The starting design was a nanobody of 126 residues that lay against a helical surface of a DUF1878 family protein. Nothing was tested at the bench: the structures, like the effects on binding, were all predictions. Residues are numbered sequentially along each chain, not by an antibody scheme.

Target sequence: MVNTLESLTEPLIRIRLELLYTELLECHPEYNQLSAETDQYFKTLRDALPDQLQHTVFLYEDAQFSLQSILERSIYIQGFKDALQLFSELQNSSI

Starting nanobody: QVQLVESGGGLVQAGDSLRLSCAASGRGFSRYSMGWFRQALGKEREFVAVISGRGGTTYYTDSVKGRFTISRDNAKNTVYLQMNSLKPEDTAVYYCARIGLFSGYRSIEPEAVDYWGQGTQVTVSS

Here is the predicted structure of the unmutated complex.
Amino acid sequence: MVNTLESLTEPLIRIRLELLYTELLECHPEYNQLSAETDQYFKTLRDALPDQLQHTVFLYEDAQFSLQSILERSIYIQGFKDALQLFSELQNSSI
Amino acid sequence: QVQLVESGGGLVQAGDSLRLSCAASGRGFSRYSMGWFRQALGKEREFVAVISGRGGTTYYTDSVKGRFTISRDNAKNTVYLQMNSLKPEDTAVYYCARIGLFSGYRSIEPEAVDYWGQGTQVTVSS
Repeated sequence: MVNTLESLTEPLIRIRLELLYTELLECHPEYNQLSAETDQYFKTLRDALPDQLQHTVFLYEDAQFSLQSILERSIYIQGFKDALQLFSELQNSSI
Repeated sequence: QVQLVESGGGLVQAGDSLRLSCAASGRGFSRYSMGWFRQALGKEREFVAVISGRGGTTYYTDSVKGRFTISRDNAKNTVYLQMNSLKPEDTAVYYCARIGLFSGYRSIEPEAVDYWGQGTQVTVSS
């Protein structure tokens, strides 16, 4: 069961990640180029596979997105926690 | 803010075809998986079909395989559901859905959806 703080922050983290992703698309030409190339490579491989493997291609793609989403959210949370810890340590050094 | 607007529902007879459309607002449409869910009276909302943003990979619930086809037109920010050989069991409100990128859920789970359409009624009489 997710505690109350995690329940309140979970929607905010999703929104923040969405905004950062949008910023990457708008402001990072190398990310856009690599993303487009990756999409094209994936389509080429998928289209070359037999029909009976198309179901498996979907499951693979979908699972990879879910795994990456879990990791990205975990990294975001940890970076936030680390920043708070650092700030706390700097403030305490003046006491 | 994203809005999803469905159209194309109606009353048809068993064996007929319908095509649902969903127009999406906002930027980045081509990056998002889009799906269709449905809710029959007195039942929970259930997955019907999904099309991925990457390369257009599709997946269907078993009861509609071979009869329904999901497609998308990224230039028009629109996703479609072609429904052939309709059965009375297909009667439901059909919802367009955009699958969130960072939910941690599988795209067939309603929890993965970040925006829902208002729904369009499909009624199939025998």

All three binding loops touched the target. In CDR1, Arg27 and Arg31 formed salt bridges with the target's Glu26 and Asp39. CDR2 lay over the target's Phe42 and Phe58 and hydrogen bonded to its Arg46 and Glu61. In CDR3, Phe102 rested among the target's Leu17, Glu18, Tyr21 and Glu72, while the loop's backbone bonded to Ser66, Ser69 and Arg73 of the target. Each mutant was made from the best design so far and compared with it, and all substitutions were in the nanobody.

The first mutant combined Thr58 to Met in CDR2 with Phe102 to Tyr in CDR3, and it was predicted to bind worse. Thr58 had only grazed the target's Phe58, whereas Phe102 had been well surrounded. An added hydroxyl may have been hard to accommodate there, but the mutant could not be placed reliably on the target, so neither substitution could be singled out. Both were dropped.

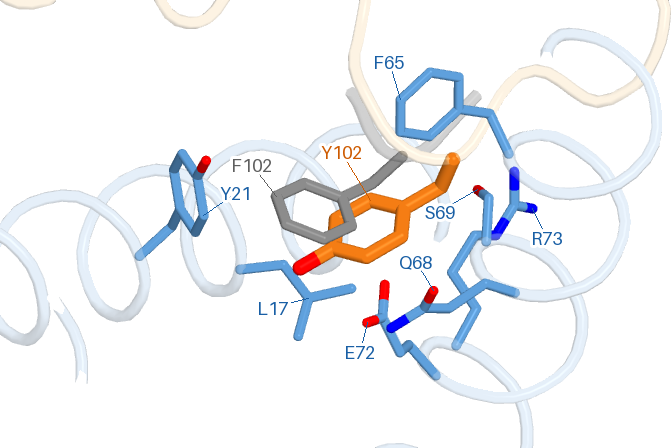
Phe102 to Tyr, overlaid on the earlier pose near target Leu17, Tyr21 and Glu72, with the old side chain gray, the new one orange and target residues blue. The close-ups each come from a single predicted structure, whose polar contacts are dashed; the text goes by what most predictions agree on, which may be fewer bonds.

Gly55 to Thr in CDR2, together with Phe102 to Ala, came out ahead in the prediction. Glycine had offered only a backbone hydrogen bond to the target's Arg46. Threonine, which carries both a methyl and a hydroxyl, kept that bond, packed against Asp39, Phe42, Lys43 and Glu61, and hydrogen bonded to Glu61. Ala102 gave up the ring's packing but still touched the target's Leu17 and made backbone bonds to Glu18, Ser69 and Arg73. The new contacts at 55 may have outweighed the missing ring. Both substitutions were carried forward.

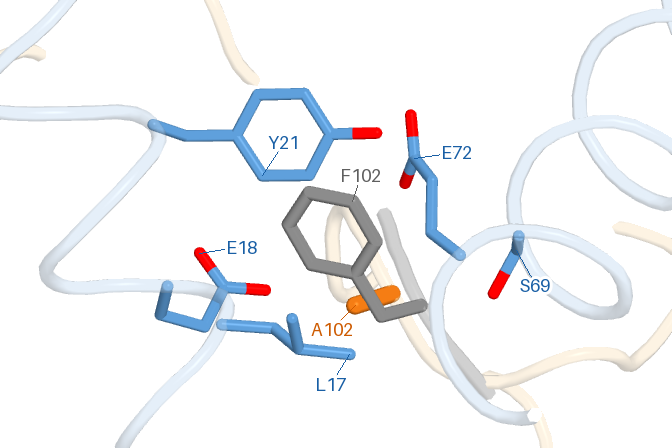
Phe102 to Ala, with target Leu17, Glu18, Tyr21, Ser69 and Glu72.

A mutant bearing Arg54 to Ile in CDR2 and Arg106 to Ser in CDR3 was expected to be a weaker binder. The arginines had formed salt bridges with the target's Asp39 and Asp62, respectively. Ile54 merely leaned on Asp39, losing contact with Ser35 and Phe65, and Ser106 was left with a hydrogen bond to Asp62. Removing two positive charges from opposite an acidic surface was the likely cost, though their shares were unknown. The arginines stayed.

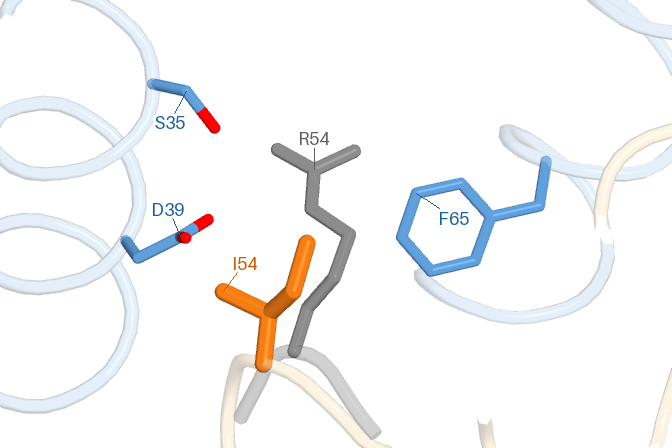
Arg54 to Ile, with target Ser35, Asp39 and Phe65.

Changing Thr55 to Gln was computed to be unfavorable. Glutamine gained a hydrogen bond to the target's Asp39, but it no longer packed on Lys43, and the neighboring nanobody Arg54 lost its packing on Asp39. The longer, more flexible side chain perhaps fitted less snugly, and threonine was retained.

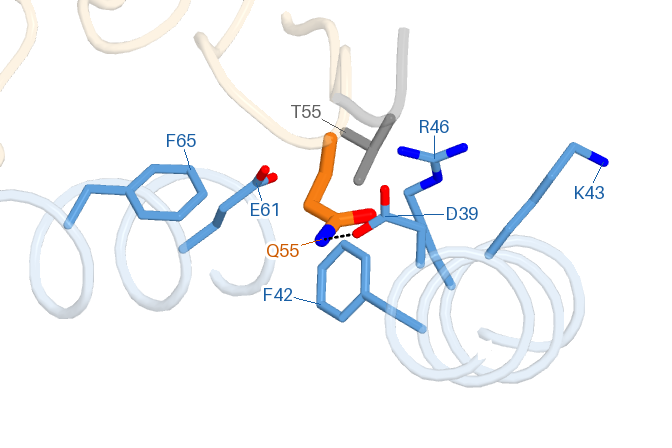
Thr55 to Gln, with target Asp39, Phe42, Lys43, Arg46 and Glu61.

Thr57 to Asp, also in CDR2, came out behind in the prediction and was discarded. The threonine had hydrogen bonded to both Arg46 and Glu61 of the target. Aspartate made a salt bridge with Arg46 but brought its negative charge close to Glu61, which also lost its bond to the nanobody's Ser52. A neutral hydroxyl can serve oppositely charged neighbors, whereas a carboxylate attracts one and repels the other.

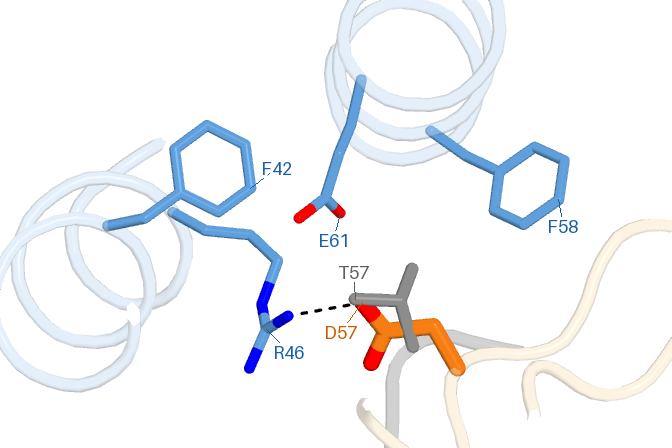
Thr57 to Asp, with target Phe42, Arg46, Phe58 and Glu61.

With Thr55 to Asn, predicted binding was essentially unchanged. Asparagine preserved the packing on the target's Phe42 and Lys43 and the hydrogen bond to Glu61, though not the contacts with Asp39 and Arg46. Set beside the glutamine result, this suggested that the site suited a short polar side chain. Threonine remained.

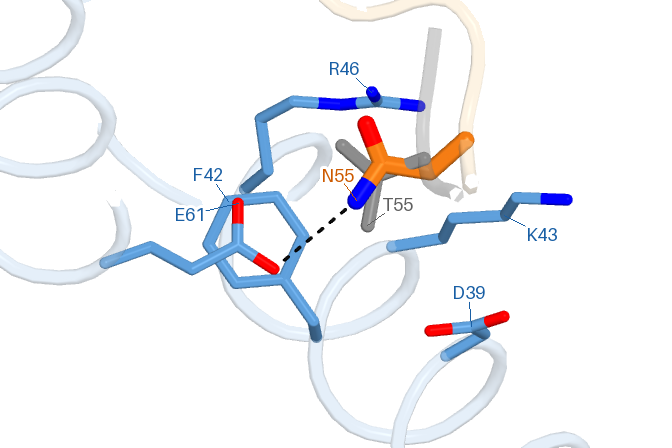
Thr55 to Asn, with target Asp39, Phe42, Lys43, Arg46 and Glu61.

The mutant pairing Gly28 to Leu in CDR1 with Tyr59 to Asp in CDR2 was predicted to bind better. Gly28 had made no lasting contact, while leucine reached the target's Thr22, Leu25 and Glu26. Asp59 kept the tyrosine's hydrogen bond to the target's His55 and its packing on Phe58, but no longer packed on His55. Burial of more nonpolar surface by the leucine was a plausible source of the gain, although neither substitution was tried alone. Both entered the best design so far.

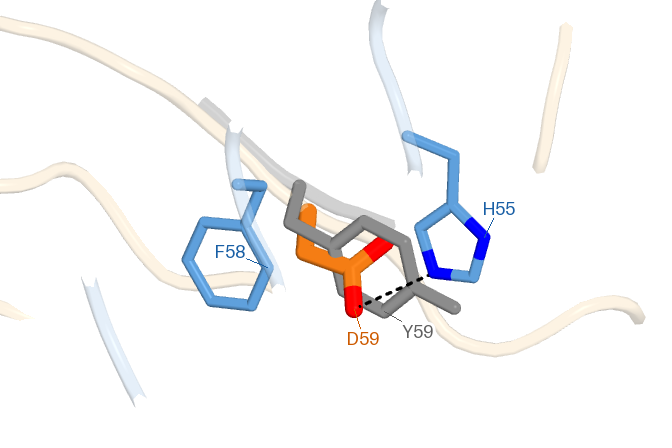
Tyr59 to Asp, with target His55 and Phe58.

Leu28 to Thr, combined with Arg106 to Lys, was computed to be unfavorable. The shorter threonine lost all the leucine's packing. Lysine kept the positive charge at 106 but only brushed the target's Asp62 and Ser66, where arginine had formed a salt bridge with Asp62 and rested on Ala63. Conserving a charge thus did not conserve its pairing. Either loss could have been responsible, and neither substitution was kept.

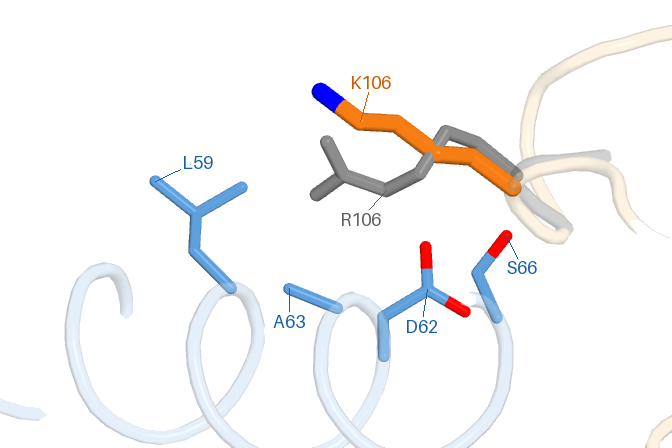
Arg106 to Lys, with target Leu59, Asp62, Ala63 and Ser66.

Tyr32 to Met in CDR1 and Glu111 to Met in CDR3 together made little difference to the prediction. Tyr32 had packed against and hydrogen bonded to the target's Glu18, and the backbone of Glu111 had bonded to its Arg14. Neither methionine held a steady contact. The original contacts may have been worth little, or a shift of the nanobody's Leu28 toward the target's Glu18 and Tyr21 may have compensated. The pair was set aside.

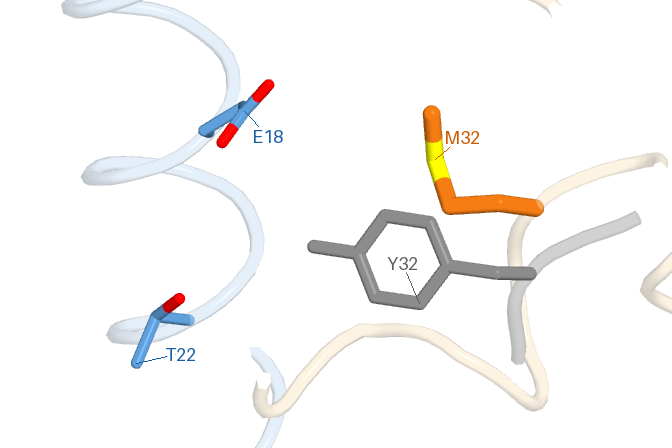
Tyr32 to Met, with target Glu18 and Thr22.

Ile99 to Arg in CDR3 came out about level in the prediction. Isoleucine had not engaged the target, whereas arginine formed a salt bridge with Asp62, packed on Phe65 and hydrogen bonded to Ser66. However, the nanobody's Ala102 and Gly104 lost backbone bonds to the target's Ser69, and Gly104 also lost its bond to Ser66. The loop appeared to have traded one set of interactions for another, and isoleucine stayed.

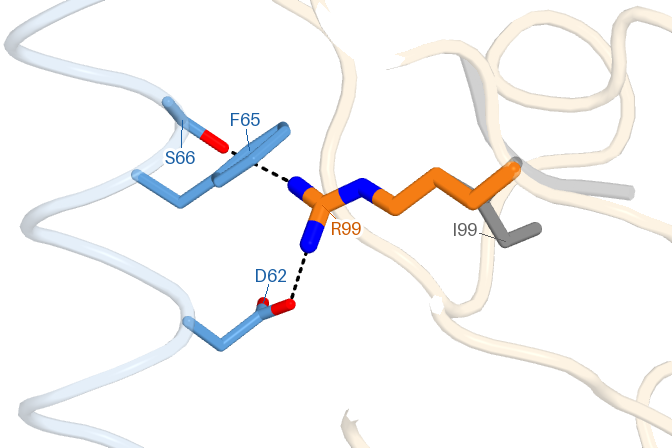
Ile99 to Arg, with target Asp62, Phe65 and Ser66.

Replacing Tyr105 with Phe, in the same loop, was computed to be neutral and was not adopted. Tyrosine had scarcely met the target's Ser66, and phenylalanine only skimmed Ser66 and Arg14. The hydroxyl seemed to contribute little to the interface.

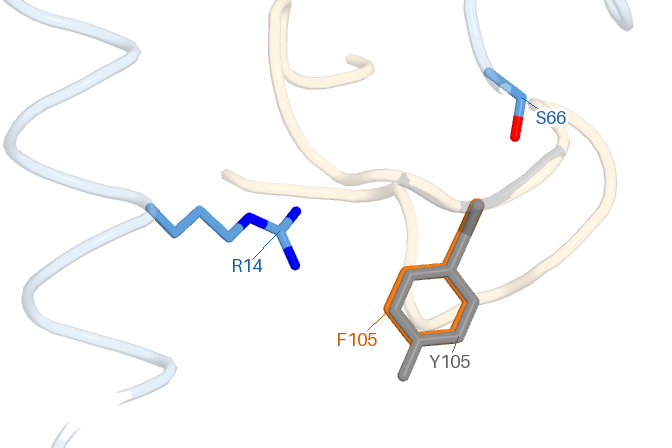
Tyr105 to Phe, with target Arg14 and Ser66.

Ala102 to Phe, which restored the original residue, gave what was expected to be a stronger binder. Alanine had by then been touching the target's Leu17 and Tyr21. The ring covered these and Glu18 and Glu72 as well, and the nanobody's Arg31 regained its contacts with Tyr21. This single change pointed to a preference for a large nonpolar side chain at 102. It also suggested that Thr55 had driven the earlier gain despite the accompanying alanine. Phe102 was carried forward.

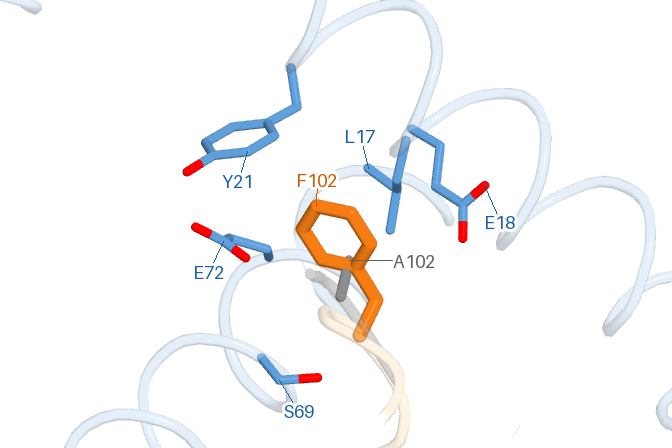
Ala102 to Phe, with target Leu17, Glu18, Tyr21, Ser69 and Glu72.

The Thr57 to Ile mutant was predicted to bind worse. Isoleucine, branched like threonine but without a hydroxyl, packed more widely, on the target's Phe42, Arg46, Val57 and Phe58. Yet it forfeited the hydrogen bonds to Arg46 and Glu61. As with aspartate, the result implied that this charged pair was best served by a neutral polar group, and Thr57 stayed.

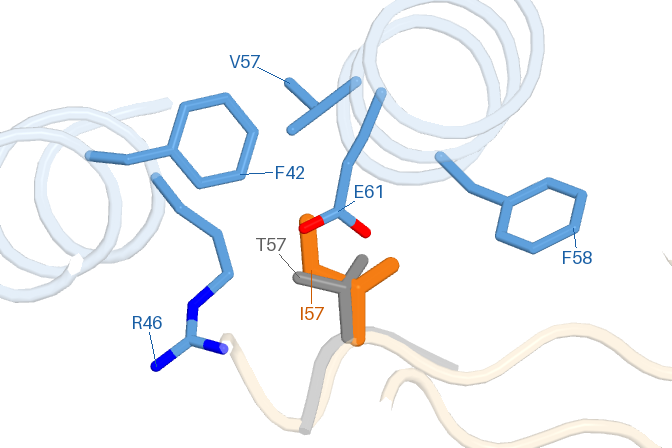
Thr57 to Ile, with target Phe42, Arg46, Val57, Phe58 and Glu61.

Phe102 to Pro fell behind in the prediction. The ring's packing and the residue's backbone bond to the target's Ser69 gave way to glancing contacts, and in CDR1 Arg27 lost its salt bridge with the target's Glu26. Proline restricts the backbone and has no amide hydrogen to donate, so it may have distorted the loop as well as leaving the site unfilled. It was rejected.

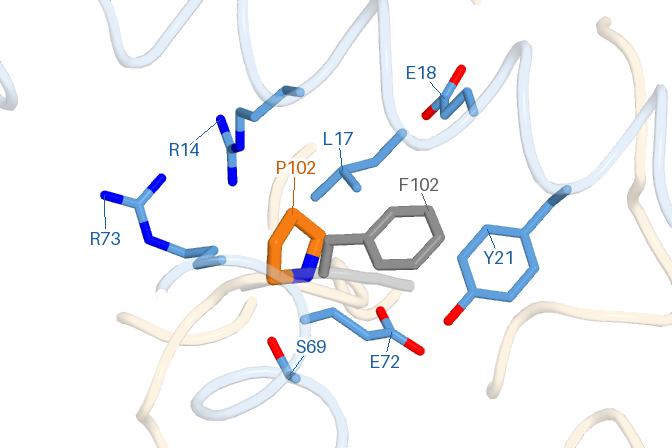
Phe102 to Pro, with target Arg14, Leu17, Tyr21, Ser69 and Arg73.

Substituting Arg27 to Tyr in CDR1 was computed to be strongly unfavorable. The salt bridge with the target's Glu26 disappeared, and tyrosine made only a faint contact with Glu18. The nanobody's Leu28 also came away from the target's Thr22 and Leu25, and even Thr55 lost its packing on Asp39. The charge pair may therefore have anchored CDR1 and helped set the whole pose. Arg27 was kept.

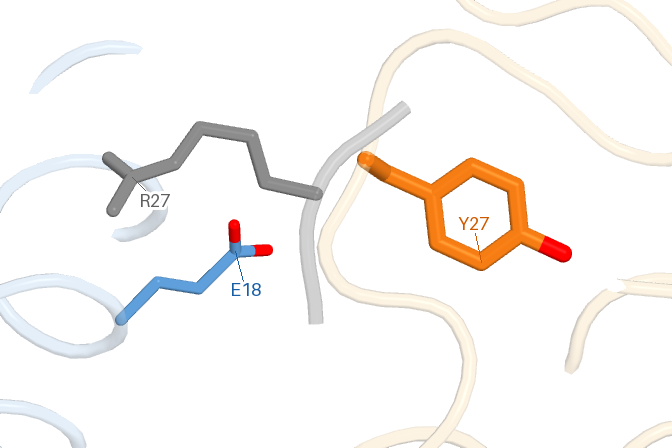
Arg27 to Tyr, with the earlier binder overlaid on the new pose near target Glu18.

Ser52 to Leu in CDR2 yielded a mutant predicted to bind better. Serine had supplied a hydrogen bond to the target's Glu61. Leucine instead packed against Phe58, Glu61, Asp62 and Phe65, while the nanobody's Thr55 and Thr57 continued to bond to Glu61. Covering two aromatic rings was probably worth more than a hydrogen bond to a carboxylate that had other partners. The substitution was kept.

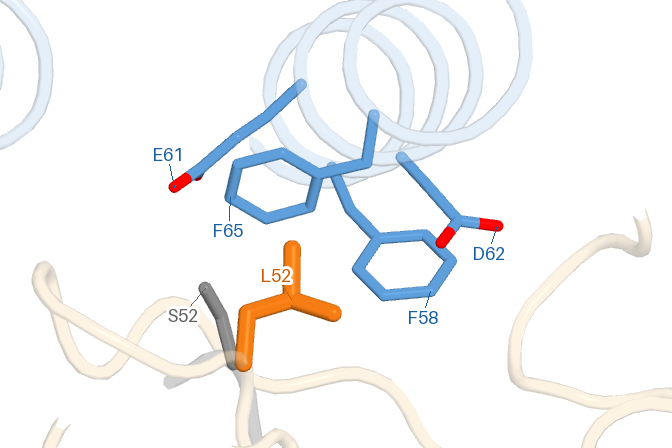
Ser52 to Leu, with target Phe58, Glu61, Asp62 and Phe65.

This mutant was the best design overall. It carried Gly28 to Leu, Ser52 to Leu, Gly55 to Thr and Tyr59 to Asp, and it was predicted to bind far better than the starting design, with a confidently modelled interface.

Final nanobody: QVQLVESGGGLVQAGDSLRLSCAASGRLFSRYSMGWFRQALGKEREFVAVILGRTGTTDYTDSVKGRFTISRDNAKNTVYLQMNSLKPEDTAVYYCARIGLFSGYRSIEPEAVDYWGQGTQVTVSS

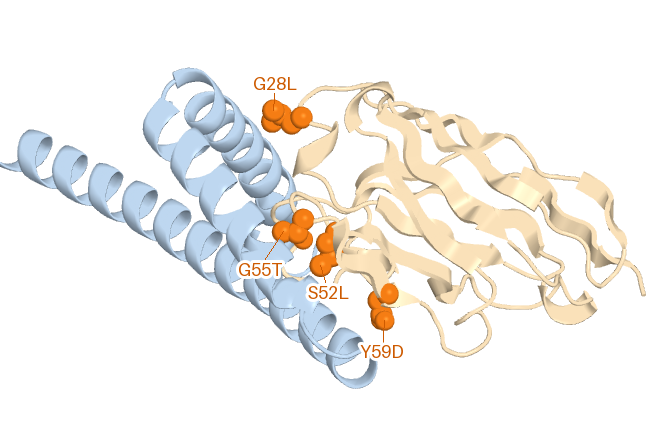
The whole final complex, with the target pale blue, the nanobody pale orange and the side chains that differ from the start as orange spheres.

The predictions favored a binder that covered this target's nonpolar patches while satisfying the charges around them. That meant phenylalanine at nanobody position 102 against the target's Leu17 and Tyr21, leucine at 52 against its Phe58 and Phe65 and, less certainly, leucine at 28 against its Thr22 and Leu25. Arginine at 27, paired with the target's Glu26, was the most costly to replace. Arginines at 54 and 106, facing the target's Asp39 and Asp62, also appeared useful, though they were only changed in double mutants. Near the target's Arg46 and Glu61, the predictions favored short, neutral polar side chains: threonine or asparagine at 55 and threonine at 57. They disfavored glutamine at 55, aspartate or isoleucine at 57, and alanine or proline in place of the ring at 102, and they gave no reward for new contacts that came at the expense of the CDR3 backbone's hydrogen bonds.